Side-chain swaps in an antibody against a Bet v I/major latex protein domain

The surface this antibody covers has a hydrophobic pocket at its centre, lined with aliphatic and aromatic side chains. Along one side runs an alanine-rich helix carrying a glutamate, and on another lies a loop with glycines, prolines and an aspartate. It belongs to a Bet v I/major latex protein domain-containing protein from a monocot plant (Liliopsida).

Target sequence: MKGTLCHELEVGLPAGELWEVYGTLRLAQLVVELVPHVLQKVDIVEGDGGVGTVLHLTFPAGDGPQYYKEKYVKVDDENRVKEATVVEGGYLEIGFLSFLVRLEIIDKEEGVSSIIRSTIEYEVDEEHAGNASIVNTAAVAAIAEAVSGHLMKEKNSASN

The binder is an antibody Fv, made of heavy chain (HC) and light chain (LC) variable domains.

Starting sequences: VH: QVQLVQSGAEVKKPGSSVKVSCKASGGIFSTDENSWVRQAPGQGLEYLGWIVPHNSETKYNEKFKGRVTITADKSTSTAYMELSSLRSEDTAVYYCARGGVGIFGQYYALEYWGQGTMVTVSS VL: DVVMTQSPLSLPVTLGQPASISCRSSQSLKDVWGVNNLYWFQQRPGQSPRRLIYKASNRDSGVPDRFSGSGSGTDFTLKISRVEAEDVGVYYCMQALQEPPTFGQGTKLEIK

Co-folded model of the target and the binder:
Amino acid sequence: MKGTLCHELEVGLPAGELWEVYGTLRLAQLVVELVPHVLQKVDIVEGDGGVGTVLHLTFPAGDGPQYYKEKYVKVDDENRVKEATVVEGGYLEIGFLSFLVRLEIIDKEEGVSSIIRSTIEYEVDEEHAGNASIVNTAAVAAIAEAVSGHLMKEKNSASN
Amino acid sequence: QVQLVQSGAEVKKPGSSVKVSCKASGGIFSTDENSWVRQAPGQGLEYLGWIVPHNSETKYNEKFKGRVTITADKSTSTAYMELSSLRSEDTAVYYCARGGVGIFGQYYALEYWGQGTMVTVSS
Amino acid sequence: DVVMTQSPLSLPVTLGQPASISCRSSQSLKDVWGVNNLYWFQQRPGQSPRRLIYKASNRDSGVPDRFSGSGSGTDFTLKISRVEAEDVGVYYCMQALQEPPTFGQGTKLEIK
């Protein structure tokens, strides 16, 4: 069984500014700082933020898996697309055959506003098809709100 | 701190409808679960349903399906519960409650509660 | 629906003494992650319910450490190590694994 979920947020920030966070390891650092109830800890297992980077993500106790590892399989600075797939733990322990997050920064009004698009693509084996119901966009939505809000505040403070 | 403030008490006739509001302050309204629970006088708690405002996803207790409608207004951070075809046994305090939607599955946290709204259904 | 059964339904306790409330579910409350989807609430006289314990054993912020939750699967317990006057009220367990969420009947705690 295959499925796809998507969340979009329109932000009054230039795409390049958003991509300096989303397209780098800065994103994971900010998520831990801004949304510790989503992601408790991040460790770099391998890589420097490019394709092949592996992160160990530790989640808050008492709500789901303790951790999973994700690997960056696409980092396209030209098109502002980053894709990460789960390679160990988490969803793979409950019958998911694949779990991929695609993060995109899309120009809406060049130099002025952008869209943060977060897409989740997954496949669950047929024996565990009922587990697909746990997939939601809550984390990617919370991250988009927190990161965009943080960058807006930084921009306003720097202008002063 | 999340605060939930509900609309005032209502007295209704059988066969009518009631709409109770719940205004939230603090937290992230659009991604949190907004639930409704009722308590008849001297009785226990009974779950009605919930809404997640950012995608308008709703779930209802099947006992009330067809009579209960839960909605949200993101611009005012307000959730609503409407109960139609009122009967005397619908006399209860109606609570709104809020909790986070779990990133690894749906869960009904009911972490924060409103003050309650007394709805009295009588002839 | 999952049936939640509390015992006792009435619990008179001497101040400073321990109290224990049992909650039993008609089916396991463990989710796909092995987490127990069991919650405890306190309702003081004339007040809205307040969450005390989430996911069977985790105490909410601001809840005194004399409250503890334990149990797994179908059997759960709320304990108060030393009852205080402010603990008077009705205590509810709730499951949130299966739709709809369902509550126990409540346990009325009173000071004797």
């Amino acid at each position: 069984m295959k499925g796809t979920l998507c969340h979009e947020l329109e932000v009054g920030l230039p795409a390049g500014e958003l991509w300096e966070v989303y397209g780098t390891l800065r994103l994971a650092q900010l998520v831990v700082e801004l949304v510790p109830h989503v992601l408790q800890k991040v460790d770099i297992v391998e890589g420097d933020g490019g394709v092949g980077t592996v992160l160990h993500l530790t989640f808050p106790a008492g709500d789901g898996p303790q951790y999973y590892k994700e690997k960056y399989v696409k980092v396209d600075d030209e098109n502002r697309v980053k894709e990460a797939t789960v390679v160990e733990g988490g969803y793979l322990e409950i019958g998911f055959l694949s779990f991929l997050v695609r993060l995109e920064i899309i120009d809406k009004e060049e130099g002025v506003s952008s869209i943060i698009r977060s897409t989740i693509e997954y496949e669950v084996d047929e024996e565990h098809a009922g587990n697909a119901s746990i997939v939601n966009t809550a984390a990617v939505a919370a991250i988009a709100e927190a990161v965009s809000g943080h960058l807006m505040k930084e921009k306003n403070s720097a202008s002063n | 701190q999340v605060q939930l403030v509900q609309s005032g008490a209502e007295v209704k006739k059988p066969g009518s409808s009631v709409k109770v509001s719940c205004k939230a302050s603090g937290g992230i309204f659009s991604t949190d679960e907004n639930s409704w629970v009722r308590q008849a006088p001297g009785q226990g708690l009974e779950y009605l349903g919930w809404i997640v405002p950012h995608n308008s996803e709703t779930k209802y207790n099947e006992k009330f399906k067809g009579r209960v409608t839960i909605t949200a207004d993101k611009s005012t951070s307000t959730a609503y519960m409407e109960l139609s075809s009122l009967r005397s046994e619908d006399t209860a305090v109606y609570y709104c409650a809020r909790g986070g939607v779990g990133i690894f599955g749906q869960y009904y946290a009911l972490e924060y509660w409103g003050q309650g709204t007394m709805v009295t259904v009588s002839s | 629906d999952v049936v939640m059964t509390q015992s006792p339904l009435s619990l008179p306790v001497t101040l400073g003494q321990p109290a224990s409330i049992s909650c039993r579910s008609s089916q396991s409350l463990k989710d796909v992650w092995g987490v127990n989807n069991l919650y405890w609430f306190q309702q003081r006289p004339g007040q809205s319910p307040r969450r005390l314990i989430y996911k069977a054993s985790n105490r909410d912020s601001g809840v005194p450490d004399r409250f503890s939750g334990s149990g797994s699967g179908t059997d759960f317990t709320l304990k108060i190590s030393r009852v205080e006057a402010e603990d008077v009220g009705v205590y509810y367990c709730m499951q949130a694994l299966q739709e709809p969420p369902t509550f126990g009947q409540g346990t009325k705690l009173e000071i004797k």

Nothing here is measured in a lab: structures and outcomes alike are computer predictions. Binder residues carry an HC or LC label, unlabelled residues are the target's, and numbering is sequential along each chain.

At the start, HC Ile103 and HC Phe104, in the third heavy-chain binding loop (CDR-H3), meet the hydrophobic centre, with LC Trp33 alongside. Each design below is built from the best design so far and ranked against it.

The first design carries HC F104L, replacing a ring that rests against Phe59, Gly64, Pro65, Tyr68 and Tyr91. It is predicted to behave as a binder equivalent to the start, which stays in place. Leucine reaches all of those partners except Gly64, although HC Gly102 loses its backbone hydrogen bond to Asn136. A compact hydrophobic side chain seems able to do most of the ring's job.

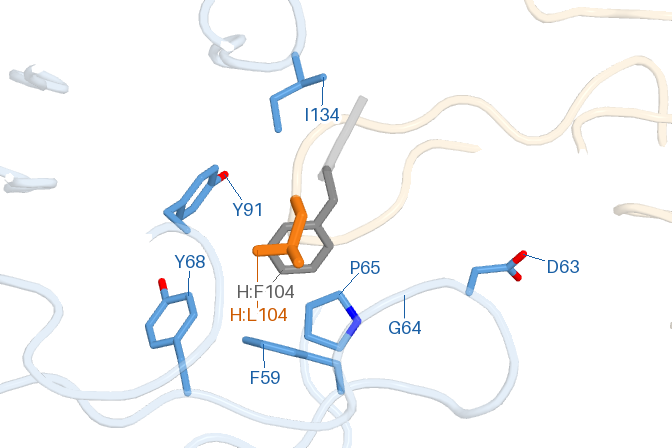
HC F104L near Phe59, Pro65, Tyr68 and Tyr91, with the old side chain gray, the new one orange and target residues blue. These views use one predicted model apiece and draw its polar contacts as dashes; the discussion ignores those that don't recur across predictions.

The next design combines HC H54Y and HC G100T. HC His54, in CDR-H2, only grazes His7 and Thr137, and HC Gly100 has no consistent partner. In the prediction, this design performs better than the start, and both swaps are carried forward. The tyrosine lies against His7, Thr137, Ala138 and Ala141, while the threonine makes no lasting contact. Fuller coverage by the larger ring is a plausible reason, but neither swap is tested alone.

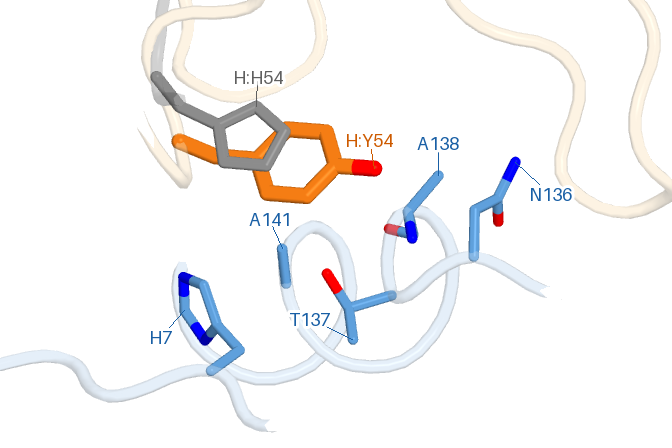
HC H54Y beside His7, Thr137, Ala138 and Ala141.

HC G105N adds a side chain where a CDR-H3 glycine brushes Ile134 and Asn136. Predicted affinity stays about the same, and the glycine remains. Asparagine touches both residues and hydrogen-bonds to Asn136 and the Ser133 backbone. Elsewhere, HC Lys74 loses a salt bridge with Glu145, so gains and losses may cancel.

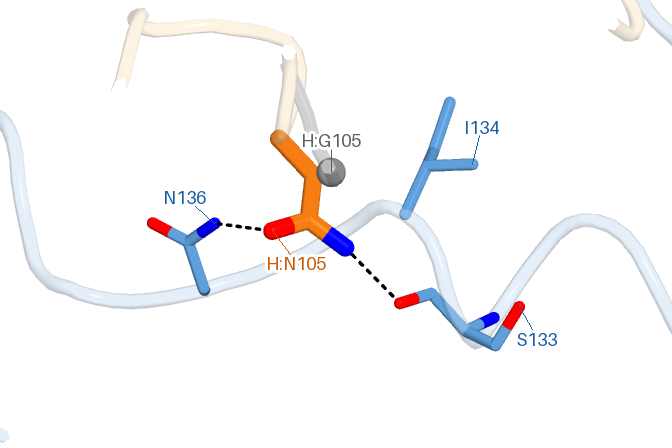
HC G105N with Ser133, Ile134 and Asn136.

LC W33K replaces a CDR-L1 tryptophan that covers Gly64, Pro65, Gly90, Tyr91, Ile94 and Ile134. The computed binding verdict is much worse, and the swap is dropped. Lysine finds no stable partner, and the antibody shifts on the target. A flexible, charged chain is probably a poor substitute for a broad ring on this largely nonpolar patch.

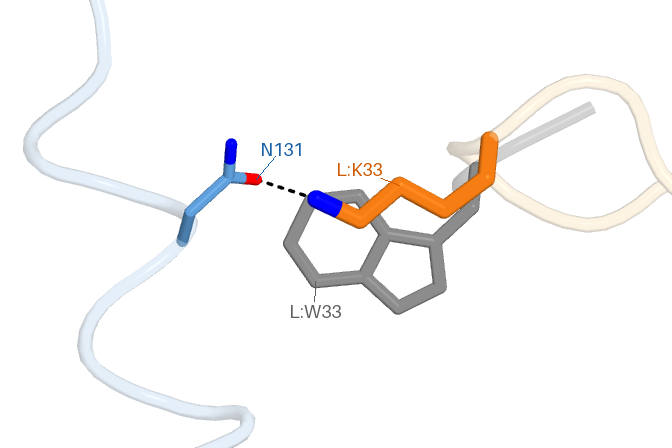
LC W33K near Asn131, with the old binder laid onto the new pose.

HC F104M returns to the ring that sits among Phe59, Pro65, Tyr68 and Tyr91. This design is modelled as a compromised binder, so phenylalanine stays. Methionine keeps those neighbours and trades Gly64 for Gly90. The contacts do not explain why it fares worse than leucine, though its more flexible chain may cost more to hold still.

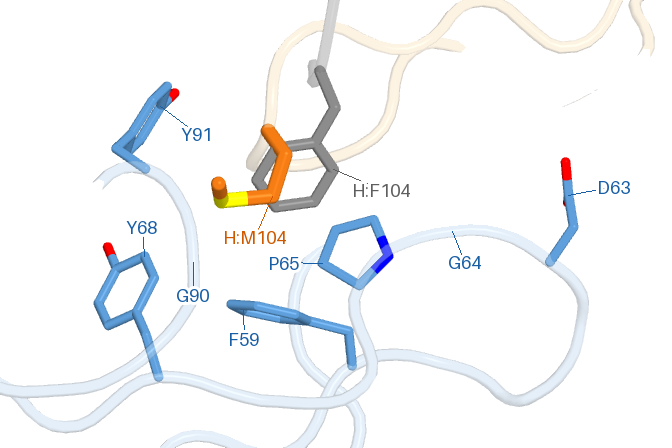
HC F104M among Phe59, Pro65, Tyr68, Gly90 and Tyr91.

HC S30N changes a CDR-H1 serine that leans on Glu145 of the helix. The design is predicted to perform better than the best design so far, and it takes over. Asparagine keeps the contact and adds a hydrogen bond to Glu145, while HC Ile28 settles against Ala142 and Glu145. An amide is a natural donor for a carboxylate, and it may help seat this loop along the helix.

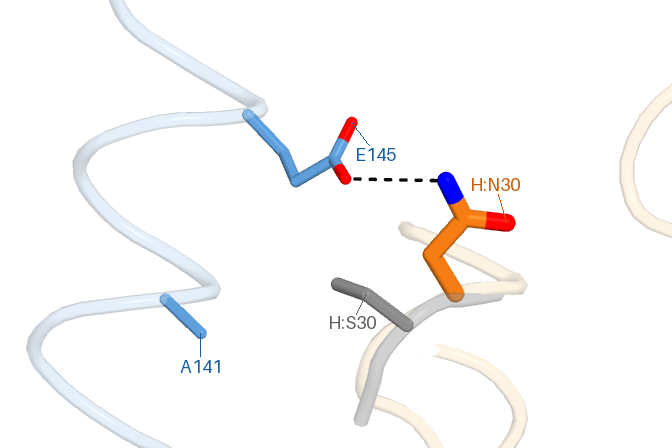
HC S30N next to Ala141 and Glu145.

Another design pairs HC N30S, undoing that swap at Glu145, with LC W33F, shrinking the ring over Gly64, Pro65, Gly90, Ile94 and Ile134. Predicted affinity is about unchanged, and neither swap is kept. Serine also hydrogen-bonds to Glu145 here, and phenylalanine holds the patch apart from Gly90. A smaller aromatic ring appears adequate, though the pairing hides each swap's own effect.

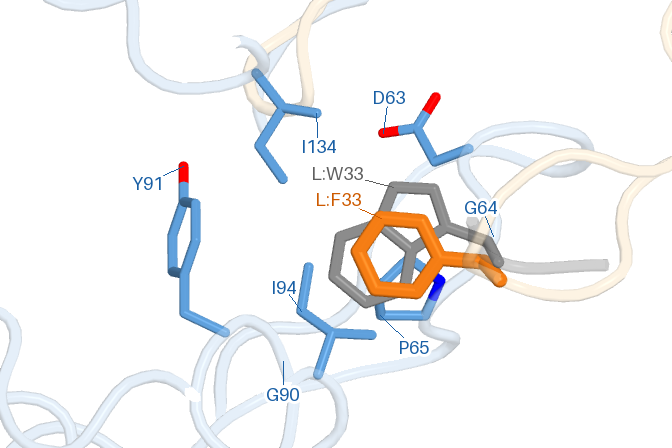
LC W33F with Gly64, Pro65, Gly90, Ile94 and Ile134.

HC F104W enlarges the ring that now touches Phe59, Asp63, Pro65, Tyr68 and Tyr91. Modelled binding worsens, and the swap is set aside. Tryptophan keeps these contacts and adds Gly64, but across the interface HC Asn30 lets go of Glu145 and HC Ile28 leaves Ala142. The extra bulk may ease CDR-H1 away from the helix.

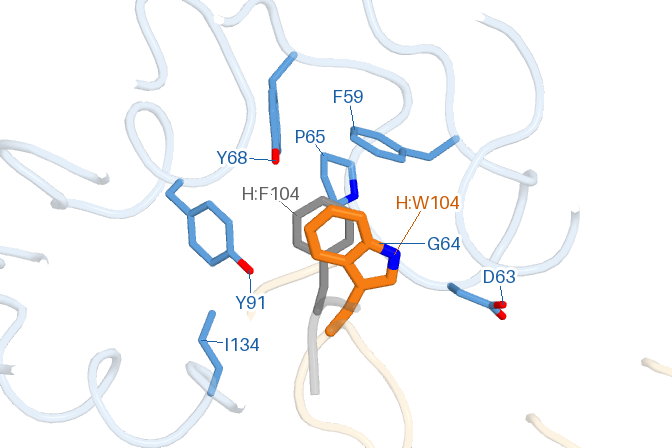
HC F104W among Phe59, Asp63, Gly64, Pro65, Tyr68 and Tyr91.

HC Q106H alters a CDR-H3 glutamine that lies against Asp63 and hydrogen-bonds to its backbone. The result is expected to bind much like the best design so far, which stands. Histidine also hydrogen-bonds to Asp63, and HC Tyr108 gains a bond to it as well. One polar arrangement seems to substitute for another.

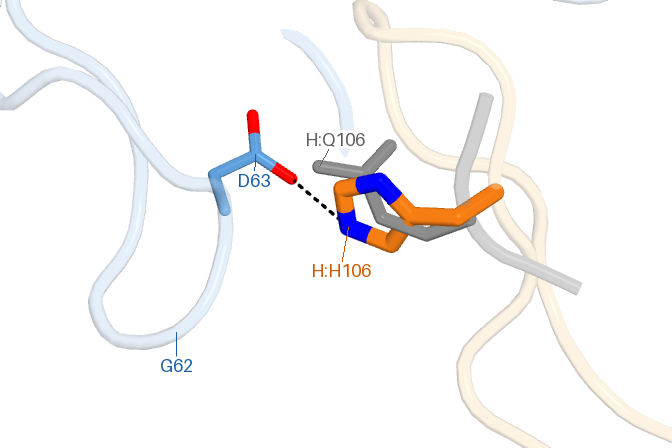
HC Q106H beside Gly62 and Asp63.

HC Y54V and HC F104Y come together. HC Tyr54 touches His7, Ala138 and Ala141 and hydrogen-bonds to Thr137 and the Ala138 backbone, while HC Phe104 occupies its usual aromatic cluster. The pair is predicted to perform far worse than the best design so far and is discarded. Valine falls short of the target, and the new tyrosine keeps the cluster but loses Asp63. The vacated helix site is a likely cause, although a hydroxyl in nonpolar surroundings could also contribute.

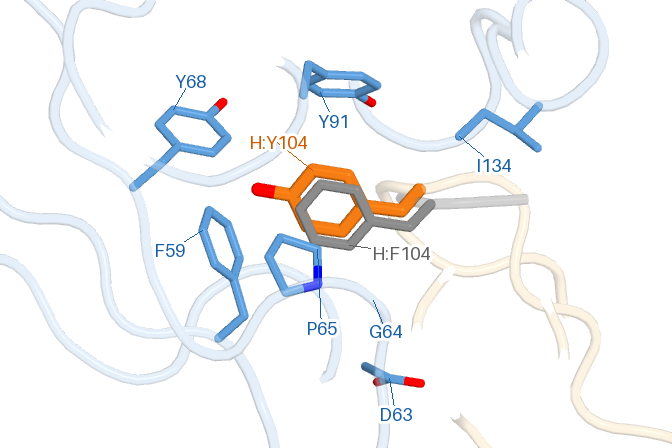
HC F104Y among Phe59, Asp63, Pro65, Tyr68 and Tyr91.

HC F104R replaces the same ring, this time alongside LC N58D, at a CDR-L2 position that skims Ala61. Predicted affinity goes down sharply, and neither swap survives. Arginine forms a salt bridge with Asp63 but abandons Phe59, Tyr68 and Tyr91, and the new aspartate has no regular partner. The salt bridge probably cannot repay the lost aromatic packing, though the LC swap may share the blame.

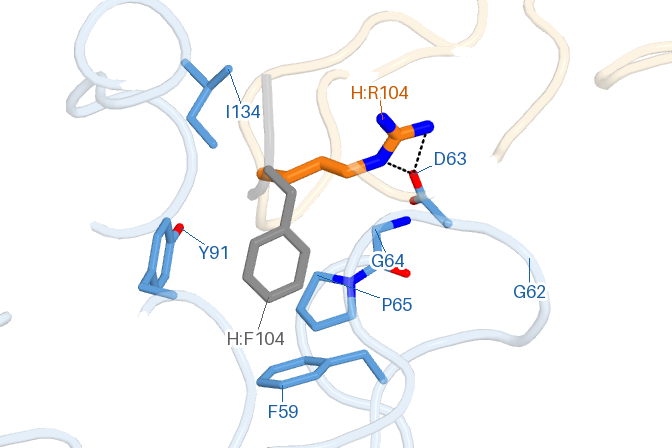
HC F104R near Phe59, Asp63, Gly64, Pro65 and Tyr91.

HC T31V exchanges a hydroxyl for a methyl group on a CDR-H1 residue facing Ala141 and Ala142. The computed verdict is weaker binding, so threonine stays. Valine touches the same alanines, and HC Tyr108 even gains contacts with Gly62 and Asp63. The contacts leave this result unexplained.

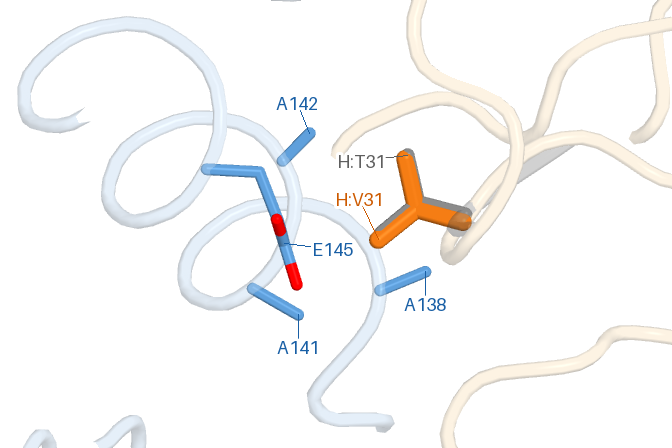
HC T31V facing Ala138, Ala141, Ala142 and Glu145.

HC I103W puts a larger side chain where isoleucine touches Phe59 and Ala139 and bonds through its backbone to Tyr91. The design is predicted to be an improved binder and becomes the best design so far. Tryptophan reaches Val38, Leu39, Leu57, Phe59, Tyr68 and Ile143, with a hydrogen bond to Tyr68. Nearby, the HC Gly105 backbone gains a bond to Asn136. The indole ring likely fills hydrophobic space that isoleucine leaves empty.

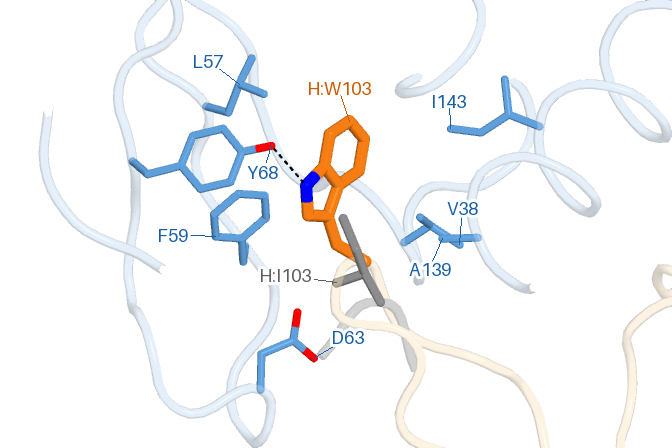
HC I103W among Val38, Leu57, Phe59, Tyr68 and Ile143.

HC Y54A removes the ring that spans His7, Thr137, Ala138 and Ala141. In the model, it performs worse than the best design so far, and tyrosine is retained. Alanine manages only a glancing contact with Glu145. Because this swap stands alone, it supports the idea that the tyrosine's packing and hydrogen bonds matter.

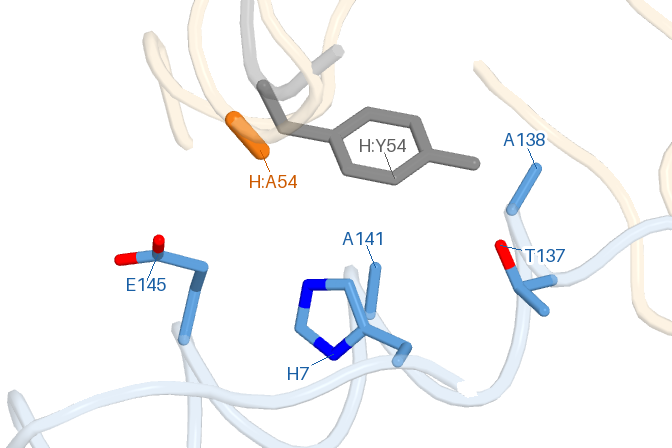
HC Y54A with His7, Thr137, Ala138, Ala141 and Glu145.

HC T31P revisits the threonine resting on Ala141 and Ala142. Predicted affinity goes down, and the swap is left behind. Proline keeps Ala142 but loses Ala141, and it constrains the loop's backbone. Like valine, it lacks a hydroxyl, which hints at a role for that group even without an evident bond to the target.

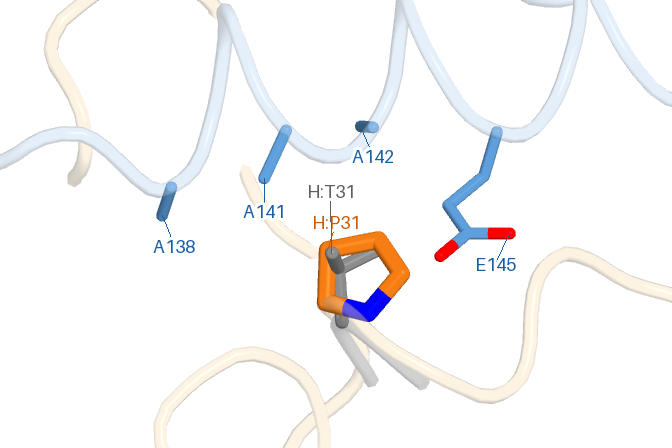
HC T31P beside Ala138, Ala141, Ala142 and Glu145.

HC G105Y is paired with LC Y54V. The glycine's backbone hydrogen-bonds to Asn136, while LC Tyr54, a framework residue, lightly touches Ala61. Computed binding worsens greatly, and both swaps are dropped. The new tyrosine meets Ile134 but gives up the Asn136 bond, and the valine makes no persistent contact. Bulk may distort CDR-H3, or the framework ring may be a needed support; this design cannot separate the two.

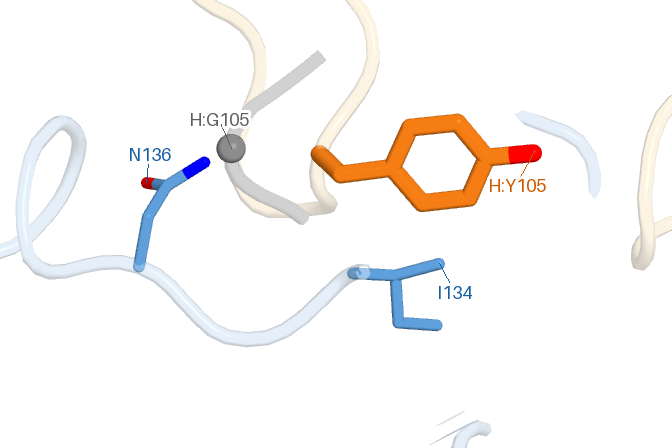
HC G105Y next to Ile134 and Asn136.

HC W103L shrinks the side chain lodged among Val38, Leu39, Leu57, Phe59, Tyr68 and Ile143. It is predicted to behave as a weaker binder, so tryptophan stays. Leucine touches Val38, Phe59 and Ala139 and makes a backbone bond to Tyr91, much as isoleucine does. Both aliphatic residues seem too small to fill the pocket.

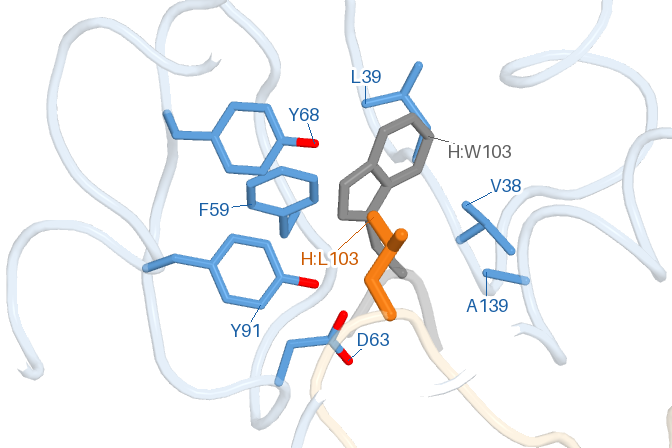
HC W103L among Val38, Leu39, Phe59, Tyr68, Tyr91 and Ala139.

The best design overall carries HC S30N, HC H54Y, HC G100T and HC I103W. Its predicted binding ranks far above the start's, and its interface is modelled with confidence.

Final sequences: VH: QVQLVQSGAEVKKPGSSVKVSCKASGGIFNTDENSWVRQAPGQGLEYLGWIVPYNSETKYNEKFKGRVTITADKSTSTAYMELSSLRSEDTAVYYCARGTVGWFGQYYALEYWGQGTMVTVSS VL: DVVMTQSPLSLPVTLGQPASISCRSSQSLKDVWGVNNLYWFQQRPGQSPRRLIYKASNRDSGVPDRFSGSGSGTDFTLKISRVEAEDVGVYYCMQALQEPPTFGQGTKLEIK

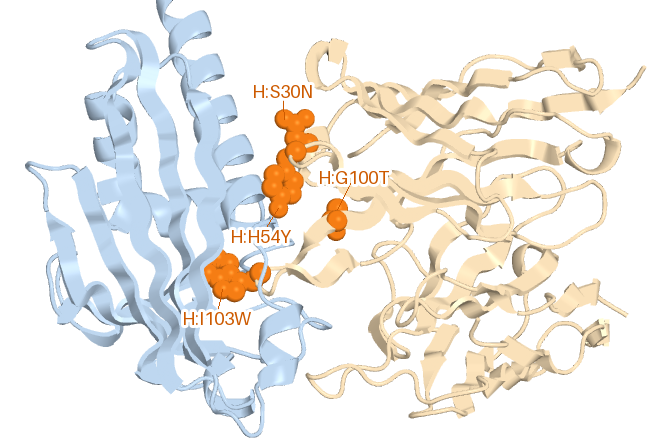
The whole final complex, with the target pale blue, the binder pale orange and side chains that differ from the start as orange spheres.

Against this target, the predictions favor an aromatic core with each ring sized to its site. HC position 103 prefers tryptophan, which reaches deep into the pocket and bonds to Tyr68. HC position 104 suits phenylalanine and tolerates leucine, while methionine and tryptophan fall behind. LC position 33 calls for a ring over Pro65, Ile94 and Ile134, either tryptophan or possibly phenylalanine.

Along the helix, the predictions favor tyrosine at HC position 54, threonine at HC position 31, and a small hydrogen-bond donor facing Glu145 at HC position 30, where asparagine beats serine as a single swap. HC Thr100 ends up touching His37, but its own contribution is untested. Glycine is enough at HC position 105, and new polar side chains there or at HC position 106 bring no predicted gain. The changes to avoid are charged residues in place of the core rings, smaller side chains at HC positions 54 and 103, valine or proline at HC position 31 and, less certainly, bulk at HC position 105.